Substitutions in a nanobody against an ArnR1-like winged helix-turn-helix protein

The nanobody covers a surface formed by two helices, their neighbouring loops and a short stretch of strand on an ArnR1-like winged helix-turn-helix domain-containing protein from a Candidatus Woesearchaeota archaeon. Every structure and effect described here comes from computation, with no binding measurements behind it.

Target sequence: MKEAFKATILEFLLKKNCIGGAHTPLDRVKSCIELHSKQDKKEFEQALDELVKENWVISASKRTGKGTDTHLSLNPRTLNQISEYLRTH

Starting nanobody: QVQLVESGGGLVQAGGSLRLSCAASGRTESFVYMGWFRQAPGKEREFVAVVAVRSSNTDYAHSVKGRFTISRDNAKNTVYLQMNSLKPEDTAVYYCAVLSRLEDGRYAMYWGQGTQVTVSS

Backbone model:
Amino acid sequence: MKEAFKATILEFLLKKNCIGGAHTPLDRVKSCIELHSKQDKKEFEQALDELVKENWVISASKRTGKGTDTHLSLNPRTLNQISEYLRTH
Amino acid sequence: QVQLVESGGGLVQAGGSLRLSCAASGRTESFVYMGWFRQAPGKEREFVAVVAVRSSNTDYAHSVKGRFTISRDNAKNTVYLQMNSLKPEDTAVYYCAVLSRLEDGRYAMYWGQGTQVTVSS
Repeated sequence: MKEAFKATILEFLLKKNCIGGAHTPLDRVKSCIELHSKQDKKEFEQALDELVKENWVISASKRTGKGTDTHLSLNPRTLNQISEYLRTH
Repeated sequence: QVQLVESGGGLVQAGGSLRLSCAASGRTESFVYMGWFRQAPGKEREFVAVVAVRSSNTDYAHSVKGRFTISRDNAKNTVYLQMNSLKPEDTAVYYCAVLSRLEDGRYAMYWGQGTQVTVSS
């Protein structure tokens, strides 16, 4: 289940062209994936944490008019690893 | 079926310029990103530049920002890397790369065979 969320997050960022300096808010990613249960939300957070720790996803805090939001983008340095993962999952 | 053919590499003195080209063929409608990576002897292959096919968003390795420009000719499925103000540290084999979405919904990265760039001091 965690592996499915890793693939879904990566595919979302790929399709939205969020790479390097091109970011999208974490809340948008969460809403588009439609997490339905507490278990889904837990597994999503674990998947995202793993992607950030592996340096496949860049997680950055950005200041907005409403405070600070988390934004996500793909790390172009790791595109090869990301593509291999998505080829097999 | 996807083929990538690089050209434009060579020997150039520090401060000089080169323009690399990568002509892509095969399933070009499925390409999501096109880009350039490089590998110097004894080092890992490293990211240089990428362009998103649909949006034309670009990104660059910090070491090449302001000196290198990636661009794409939409009609020809060709990606270019304009390399200005070249330094000996830029010496490497440069690889064209394409990230493609396969018919079954999976993704694959395709690589060219590489073109040598040598910058002499």

Numbering is sequential along each chain and follows no antibody scheme. The target's helices present Glu11, Leu14 and Lys15 on one side of the site and Leu79, Asn80, Ser83, Leu86 and Arg87 on the other. Its loops supply Asn17, Ile19, Gly20, Ala22, Pro76 and Arg77, and the strand supplies Leu74. Substituted residues always belong to the nanobody, and the residues they contact belong to the target. Each design is built on and compared with the baseline, the best sequence so far, which at first is the starting nanobody.

Design 1 makes Ser55Gln/Asn57Val/Asp59Ile in CDR2, and predicted affinity is much lower. In the baseline, Ser55 rests on target Asn17, Asn57 hydrogen bonds to that residue's backbone, and Asp59 lies against Gly20 and Pro76. The variant has no reliable binding pose. A valine side chain cannot make the hydrogen bond, which may contribute.

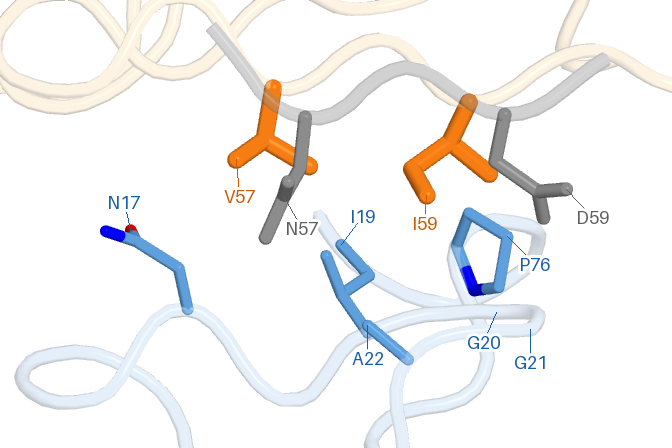
Asp59Ile and Asn57Val near target Asn17, Gly20 and Pro76, with old side chains gray, new ones orange and target residues blue. Each close-up shows one of several predicted models, with close polar atoms joined by dashes; the text counts only contacts that most of the models share.

With Tyr33Pro/Arg106Leu, design 2 has far lower predicted affinity. Tyr33 in CDR1 normally covers target Leu14 and Ile19, while Arg106 in CDR3 leans on Arg87 and hydrogen bonds to its backbone. No dependable complex emerges. Proline removes the aromatic ring and constrains the backbone, and leucine has no side-chain donor, so either could be responsible.

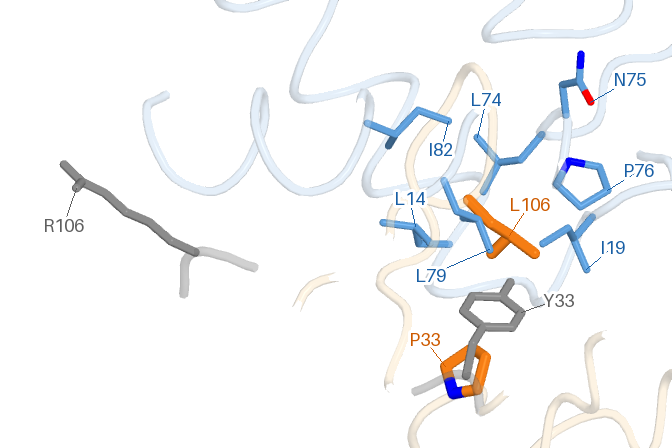
Tyr33Pro and Arg106Leu overlaid on the baseline pose, with target Leu14, Ile19 and Leu79.

Design 3, Asp59Asn/Tyr107Phe, also lowers predicted affinity sharply. Asp59 sits against target Gly20 and Pro76, and Tyr107 in CDR3 against Glu11, Leu14 and Leu86. The substitutions remove only a charge and a hydroxyl, yet the nanobody's position becomes uncertain. The baseline contacts do not explain so large an effect.

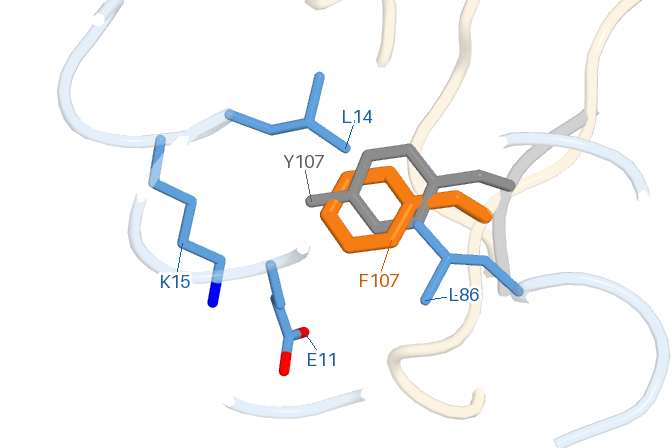
Tyr107Phe beside target Glu11, Leu14, Lys15 and Leu86.

Ser55Gly/Gly105Tyr leaves predicted affinity essentially unchanged in design 4. Gly55 gives up the serine's contact with target Asn17, while nanobody Arg54 gains a backbone hydrogen bond to that residue. In CDR3, Gly105 only grazes Glu11, and the much larger tyrosine merely brushes Glu11 and Leu86. Nanobody Tyr107 loses its packing on Glu11. Gains and losses may cancel, and the baseline stays.

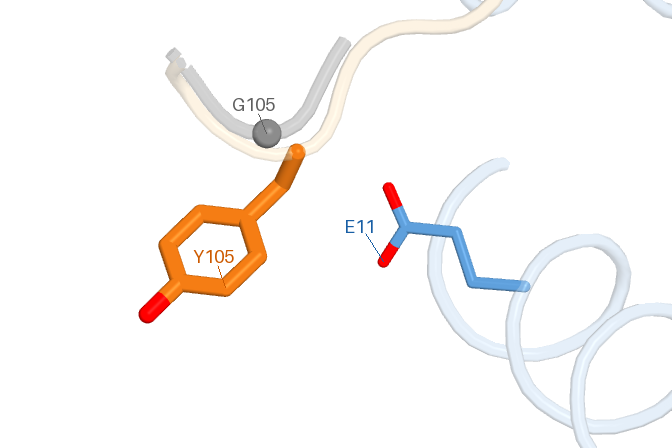
Gly105Tyr next to target Glu11.

Design 5 carries Ala52Gly/Tyr107Arg, and its predicted affinity is far lower. Glycine removes the CDR2 methyl group that touches target Asn17, and arginine puts a flexible, charged chain where a ring meets Leu14 and Leu86. With no trustworthy pose, there is no evidence that it pairs with nearby Glu11.

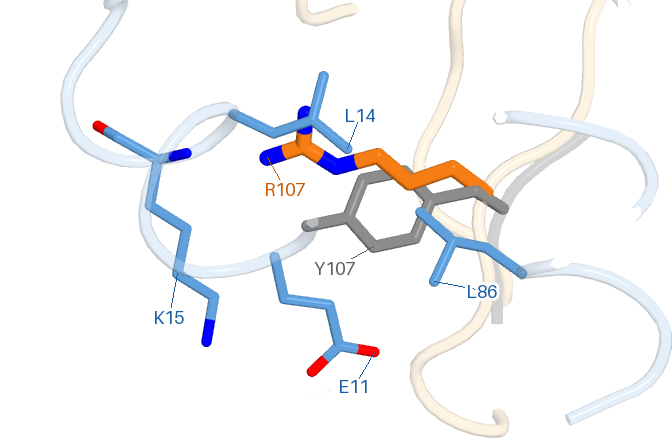
Tyr107Arg overlaid on the baseline pose, with target Glu11, Leu14, Lys15 and Leu86.

For design 6, Tyr33Trp/Arg106Tyr, predicted affinity is again much lower. The binding mode is unresolved, so neither new ring can be assigned a contact. Tryptophan may be too bulky for the space beside target Leu14 and Ile19, and tyrosine may not reproduce the arginine's hydrogen bond to the Arg87 backbone.

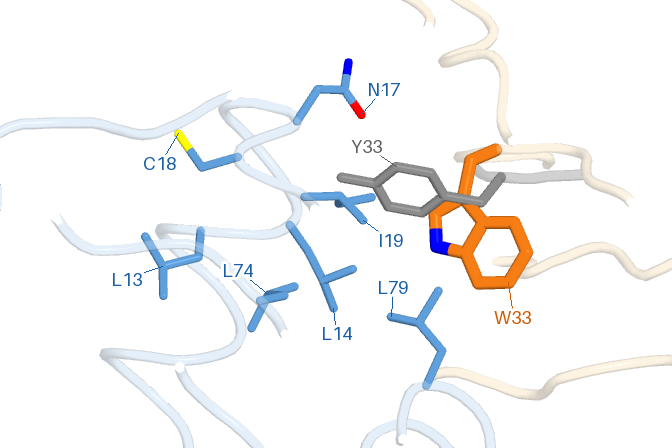
Tyr33Trp among target Leu14, Asn17, Ile19, Leu74 and Leu79.

Design 7 combines Asp59Phe/Arg106Phe/Ala108Ser and has markedly lower predicted affinity. Large nonpolar rings replace the charged residues facing target Gly20, Pro76 and Arg87, while the CDR3 alanine that just reaches Ser83 gains a hydroxyl. The nanobody finds no convincing placement, and the three effects cannot be separated.

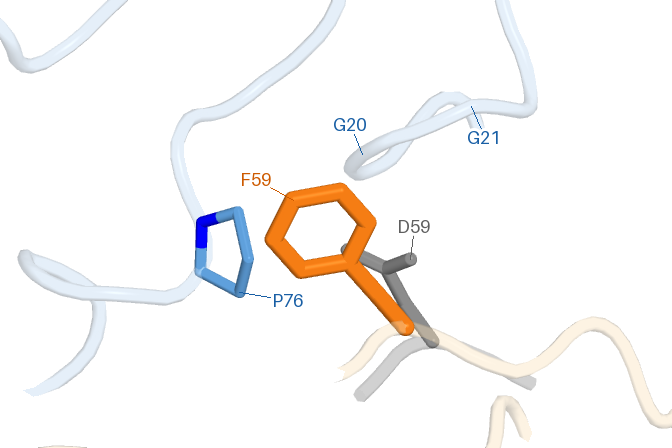
Asp59Phe beside target Gly20, Gly21 and Pro76.

Val50Leu/Asp59Val, design 8, brings a steep fall in predicted affinity. In the baseline, Val50 of CDR2 packs against target Ile19, and Asp59 against Gly20 and Pro76. The variant cannot be placed reliably. Leucine is still hydrophobic but longer, and valine branches close to the backbone, so a poor fit against these target loops is plausible.

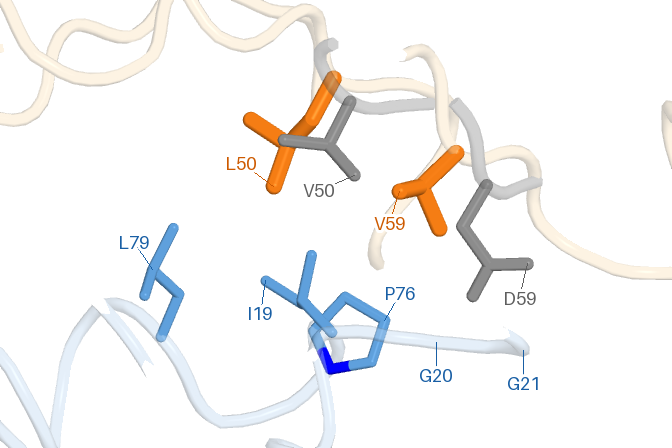
Asp59Val and Val50Leu near target Ile19, Gly20, Pro76 and Leu79.

In design 9, Asn57Gly/Leu99Ala, predicted affinity is much lower. Glycine removes the side chain that hydrogen bonds to the target Asn17 backbone, and alanine cuts back the CDR3 leucine spanning Leu14 and Ser83. No well-defined pose remains, perhaps because two separate parts of the interface lose support together.

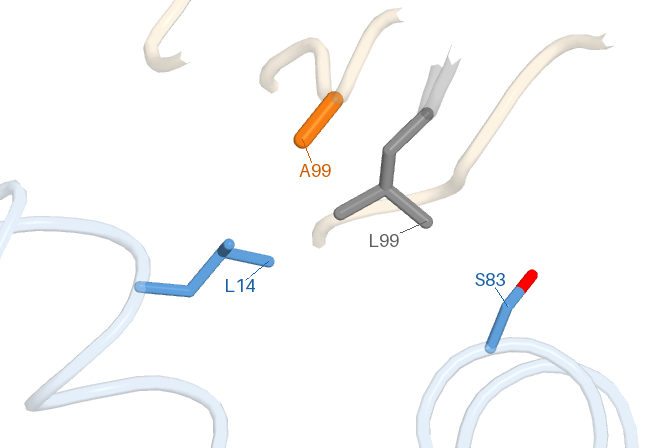
Leu99Ala with target Leu14 and Ser83.

Design 10 makes Tyr33Phe/Ala108Ser, and predicted affinity is much higher. Phe33 keeps the tyrosine's contacts with target Leu14 and Ile19 and adds Asn17, Leu74 and Leu79. Shedding the hydroxyl probably lets the ring settle into this largely hydrophobic patch without burying a polar group. Ser108 hydrogen bonds to Arg87, whereas the alanine only skimmed Ser83. Elsewhere, nanobody Leu99 loses Ser83 and Tyr107 loses Glu11. Either substitution could account for the gain, and both enter the baseline.

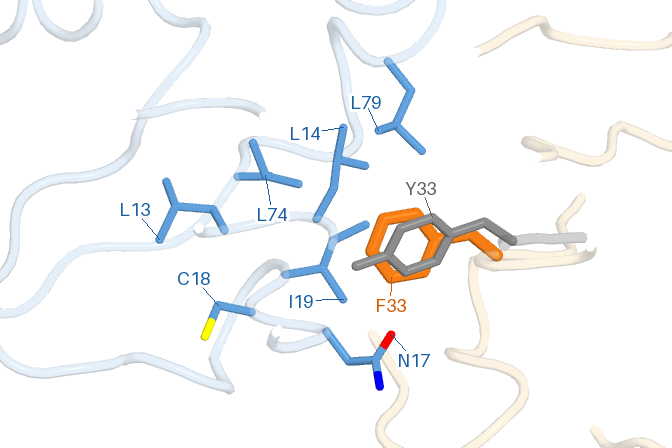
Tyr33Phe among target Leu14, Asn17, Ile19, Leu74 and Leu79.

Design 11 adds Val50Arg/Tyr107Lys, giving far lower predicted affinity. In the new baseline, Val50 contacts target Ile19 and Pro76, and Tyr107 contacts Leu14 and Leu86. All four partners are nonpolar, so burying positive charges against them is likely to be costly. The variant yields no reliable complex.

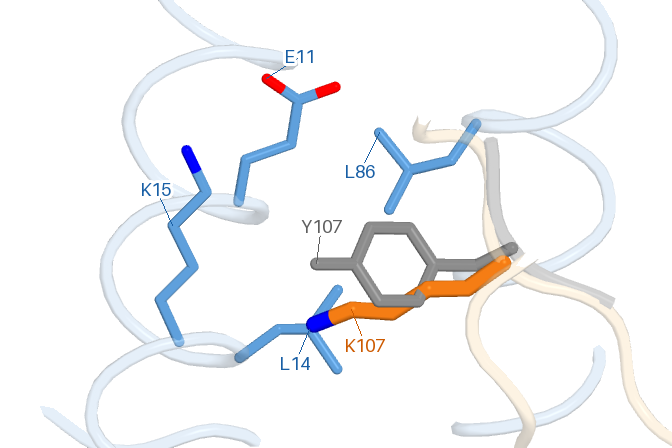
Tyr107Lys overlaid on the baseline pose, with target Glu11, Leu14, Lys15 and Leu86.

With Val50Arg/Tyr107Gln/Met109His, predicted affinity in design 12 is also much lower. The same two sites become charged or polar, and histidine replaces the CDR3 methionine lying on target Leu79. The pose is again uncertain. Lost hydrophobic packing is a reasonable explanation, although the shared Val50Arg could dominate both results.

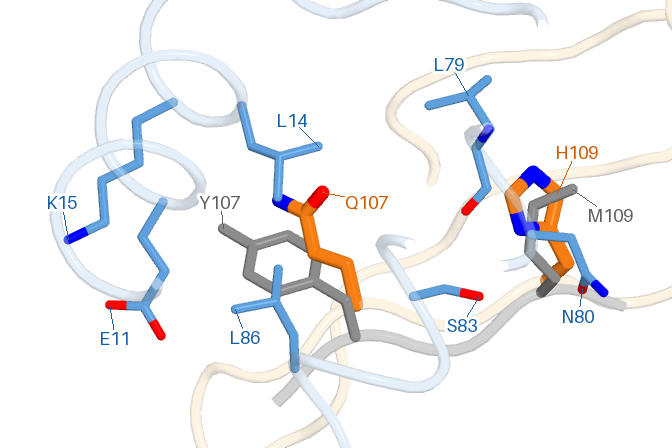
Tyr107Gln and Met109His overlaid on the baseline pose, with target Leu14, Leu79, Asn80 and Leu86.

Design 13, Phe33Gln/Tyr107Gln, lowers predicted affinity greatly. Both rings that rest on target Leu14 give way to polar amides, and the nanobody has no clear position. Glutamine is probably a poor replacement for the broad nonpolar faces that also cover Ile19, Leu74, Leu79 and Leu86.

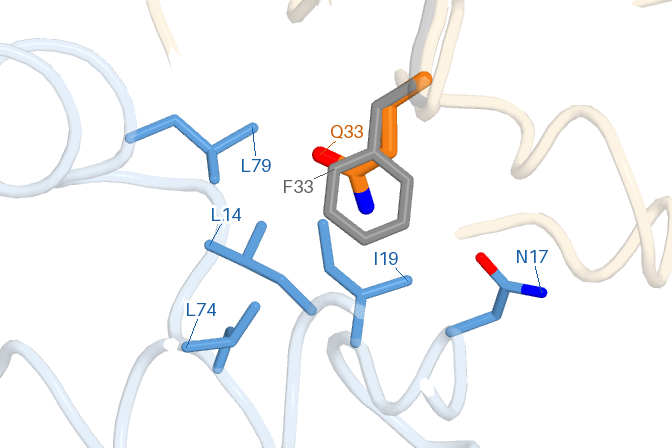
Phe33Gln overlaid on the baseline pose, with target Leu14, Asn17, Ile19, Leu74 and Leu79.

Arg106Met/Tyr107Asp gives design 14 a much lower predicted affinity. Met106 still lies against target Arg87 but lacks the hydrogen bond to its backbone. Asp107 abandons the packing on Leu14 and Leu86 and brings a negative charge close to Glu11. Nanobody Arg101 gains a salt bridge to Glu11, which apparently cannot offset the lost packing and likely repulsion.

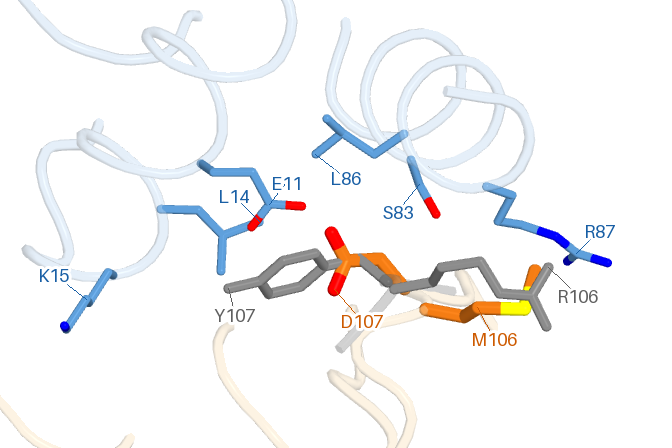
Tyr107Asp and Arg106Met near target Glu11, Leu14, Leu86 and Arg87.

Design 15 introduces Ser30Gly/Arg101Gln/Arg106Lys, and predicted affinity is higher. Neither position 30 in CDR1 nor position 101 in CDR3 holds a lasting target contact before or after. Lys106 keeps the packing on Arg87 without the backbone hydrogen bond, so that bond appears dispensable. Nanobody Leu99 regains Ser83. Arg101 lay near target Lys15 in the starting complex, and removing its charge may ease repulsion, but the contacts offer no clear explanation. All three substitutions are carried forward.

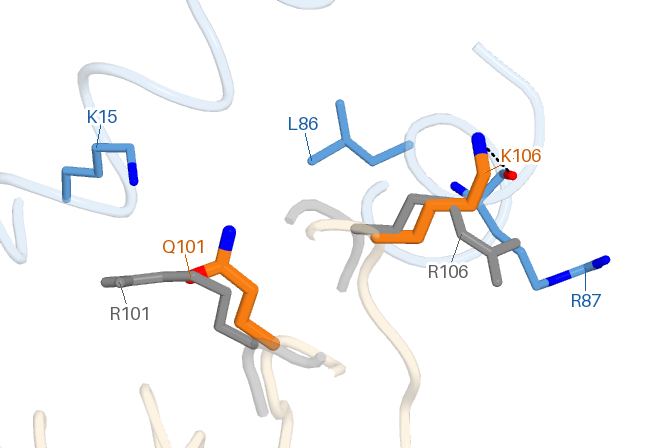
Arg106Lys and Arg101Gln with target Lys15, Leu86 and Arg87.

For design 16, Ser55Ala/Leu99Val, predicted affinity is higher again. Ala55 touches target Asn17 as the serine did, so the hydroxyl seems unnecessary. Leu99 reached Leu14, Leu79 and Ser83, whereas the shorter valine keeps only Leu79. Meanwhile, the nanobody's framework Trp111 gains a hydrogen bond to Asn80. A smaller residue at 99 may let this edge sit better, though neither substitution is tested alone. This design becomes the baseline.

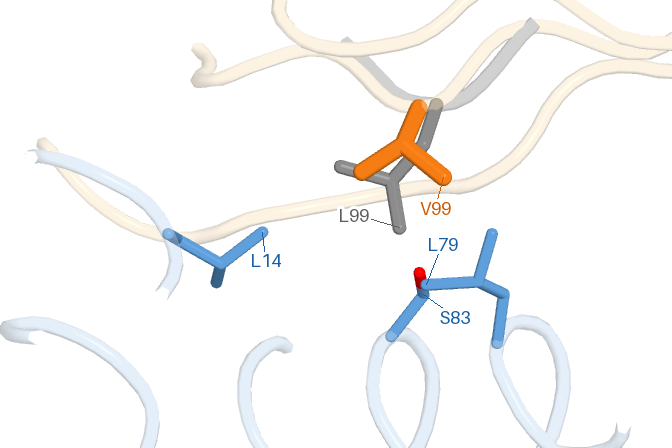
Leu99Val with target Leu14, Leu79 and Ser83.

Design 17 makes Val50Gln/Asn57Phe/Asp59Leu, and predicted affinity is far lower. In the baseline, Val50 meets target Ile19, Asn57 hydrogen bonds to the Asn17 backbone and touches Ala22, and Asp59 rests on Gly20. The variant has no dependable pose. It reverses the polarity of all three CDR2 positions, which probably mismatches them with this loop.

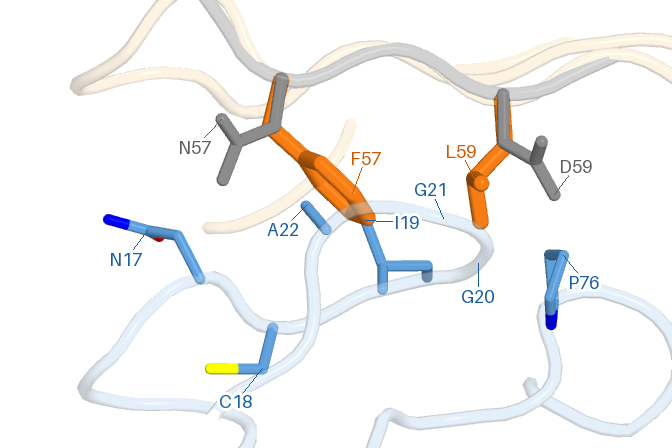
Asn57Phe and Asp59Leu overlaid on the baseline pose, with target Asn17, Ile19, Gly20 and Ala22.

With Asn57Thr/Tyr107His, design 18 has lower predicted affinity. The shorter Thr57 loses the backbone hydrogen bond and only brushes target Asn17, Ile19 and Ala22. His107 preserves the packing on Leu14 and Leu86, and its main chain hydrogen bonds to that of Arg87. Nanobody Phe33 loses Leu79. The retained ring may limit the damage, while the looser CDR2 contact is a plausible source of the decline.

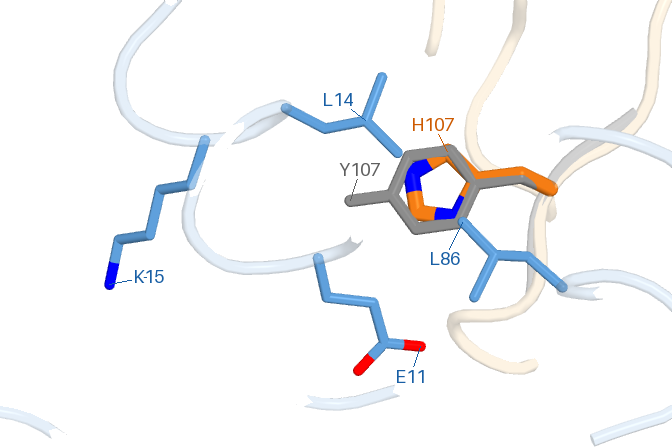
Tyr107His beside target Glu11, Leu14, Lys15 and Leu86.

Design 19, Phe33Met/Leu102Met, lowers predicted affinity. Met33 holds on to target Leu14, Asn17 and Ile19 but loses Leu74 and Leu79, and the bond from nanobody Trp111 to Asn80 disappears. Position 102 in CDR3 has no persistent contact with either side chain. That points to position 33, where a flexible chain seems to fill the patch less completely than a ring.

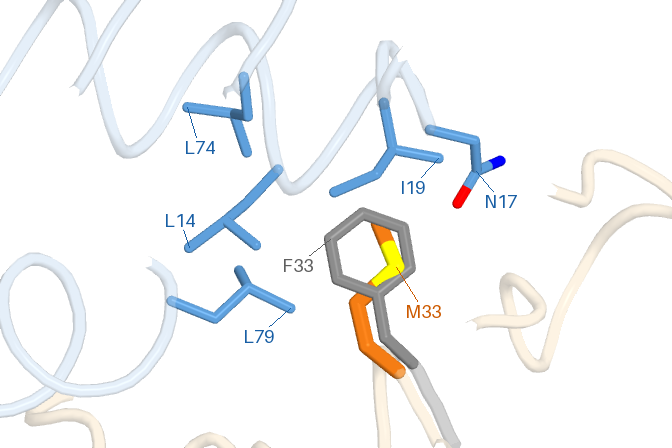
Phe33Met among target Leu14, Asn17, Ile19, Leu74 and Leu79.

The best sequence overall is design 16, which carries Ser30Gly/Tyr33Phe/Ser55Ala/Leu99Val/Arg101Gln/Arg106Lys/Ala108Ser. Its predicted affinity is much higher than that of the starting nanobody, and its interface is modelled with confidence.

Final nanobody: QVQLVESGGGLVQAGGSLRLSCAASGRTEGFVFMGWFRQAPGKEREFVAVVAVRASNTDYAHSVKGRFTISRDNAKNTVYLQMNSLKPEDTAVYYCAVVSQLEDGKYSMYWGQGTQVTVSS

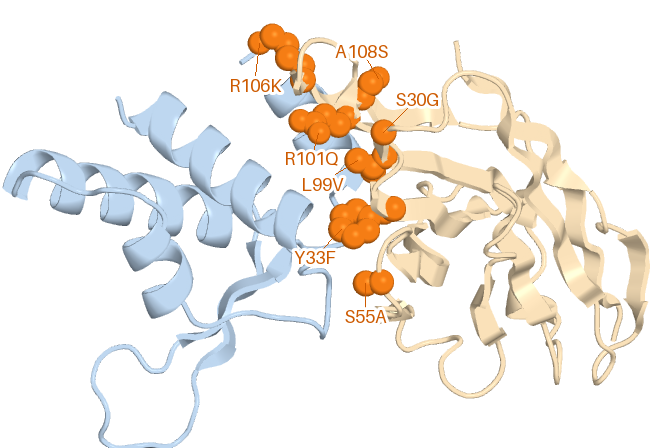
The whole final complex, with the target pale blue, the nanobody pale orange and side chains that differ from the start shown as orange spheres.

The predictions favor a binder that covers the target's hydrophobic patch with well-fitted nonpolar side chains. Phenylalanine at nanobody position 33 spans Leu14, Ile19, Leu74 and Leu79, and tyrosine at 107 covers Leu14 and Leu86. Around them, nanobody Val32 meets Leu14, Val50 meets Ile19, Val99 and Met109 meet Leu79, and framework Phe47 rests on Pro76 and Arg77.

At the edges, the favored pattern is small residues at 52 and 55 against target Asn17, asparagine at 57 to bond with its backbone, and aspartate at 59 beside Gly20. Nanobody Trp111 hydrogen bonds to Asn80, and the long chain of Lys106 lies along Arg87. Ser108 is retained, although its bond to Arg87 is not among the final contacts.

The predictions argue against charged or amide side chains at 33, 50 and 107, especially an acid near target Glu11, and against tryptophan or proline at 33. Every design that replaces Asn57 or Asp59 also has lower predicted affinity. Because substitutions always come in groups, these preferences are inferences from combinations, and whether any design really binds remains unknown.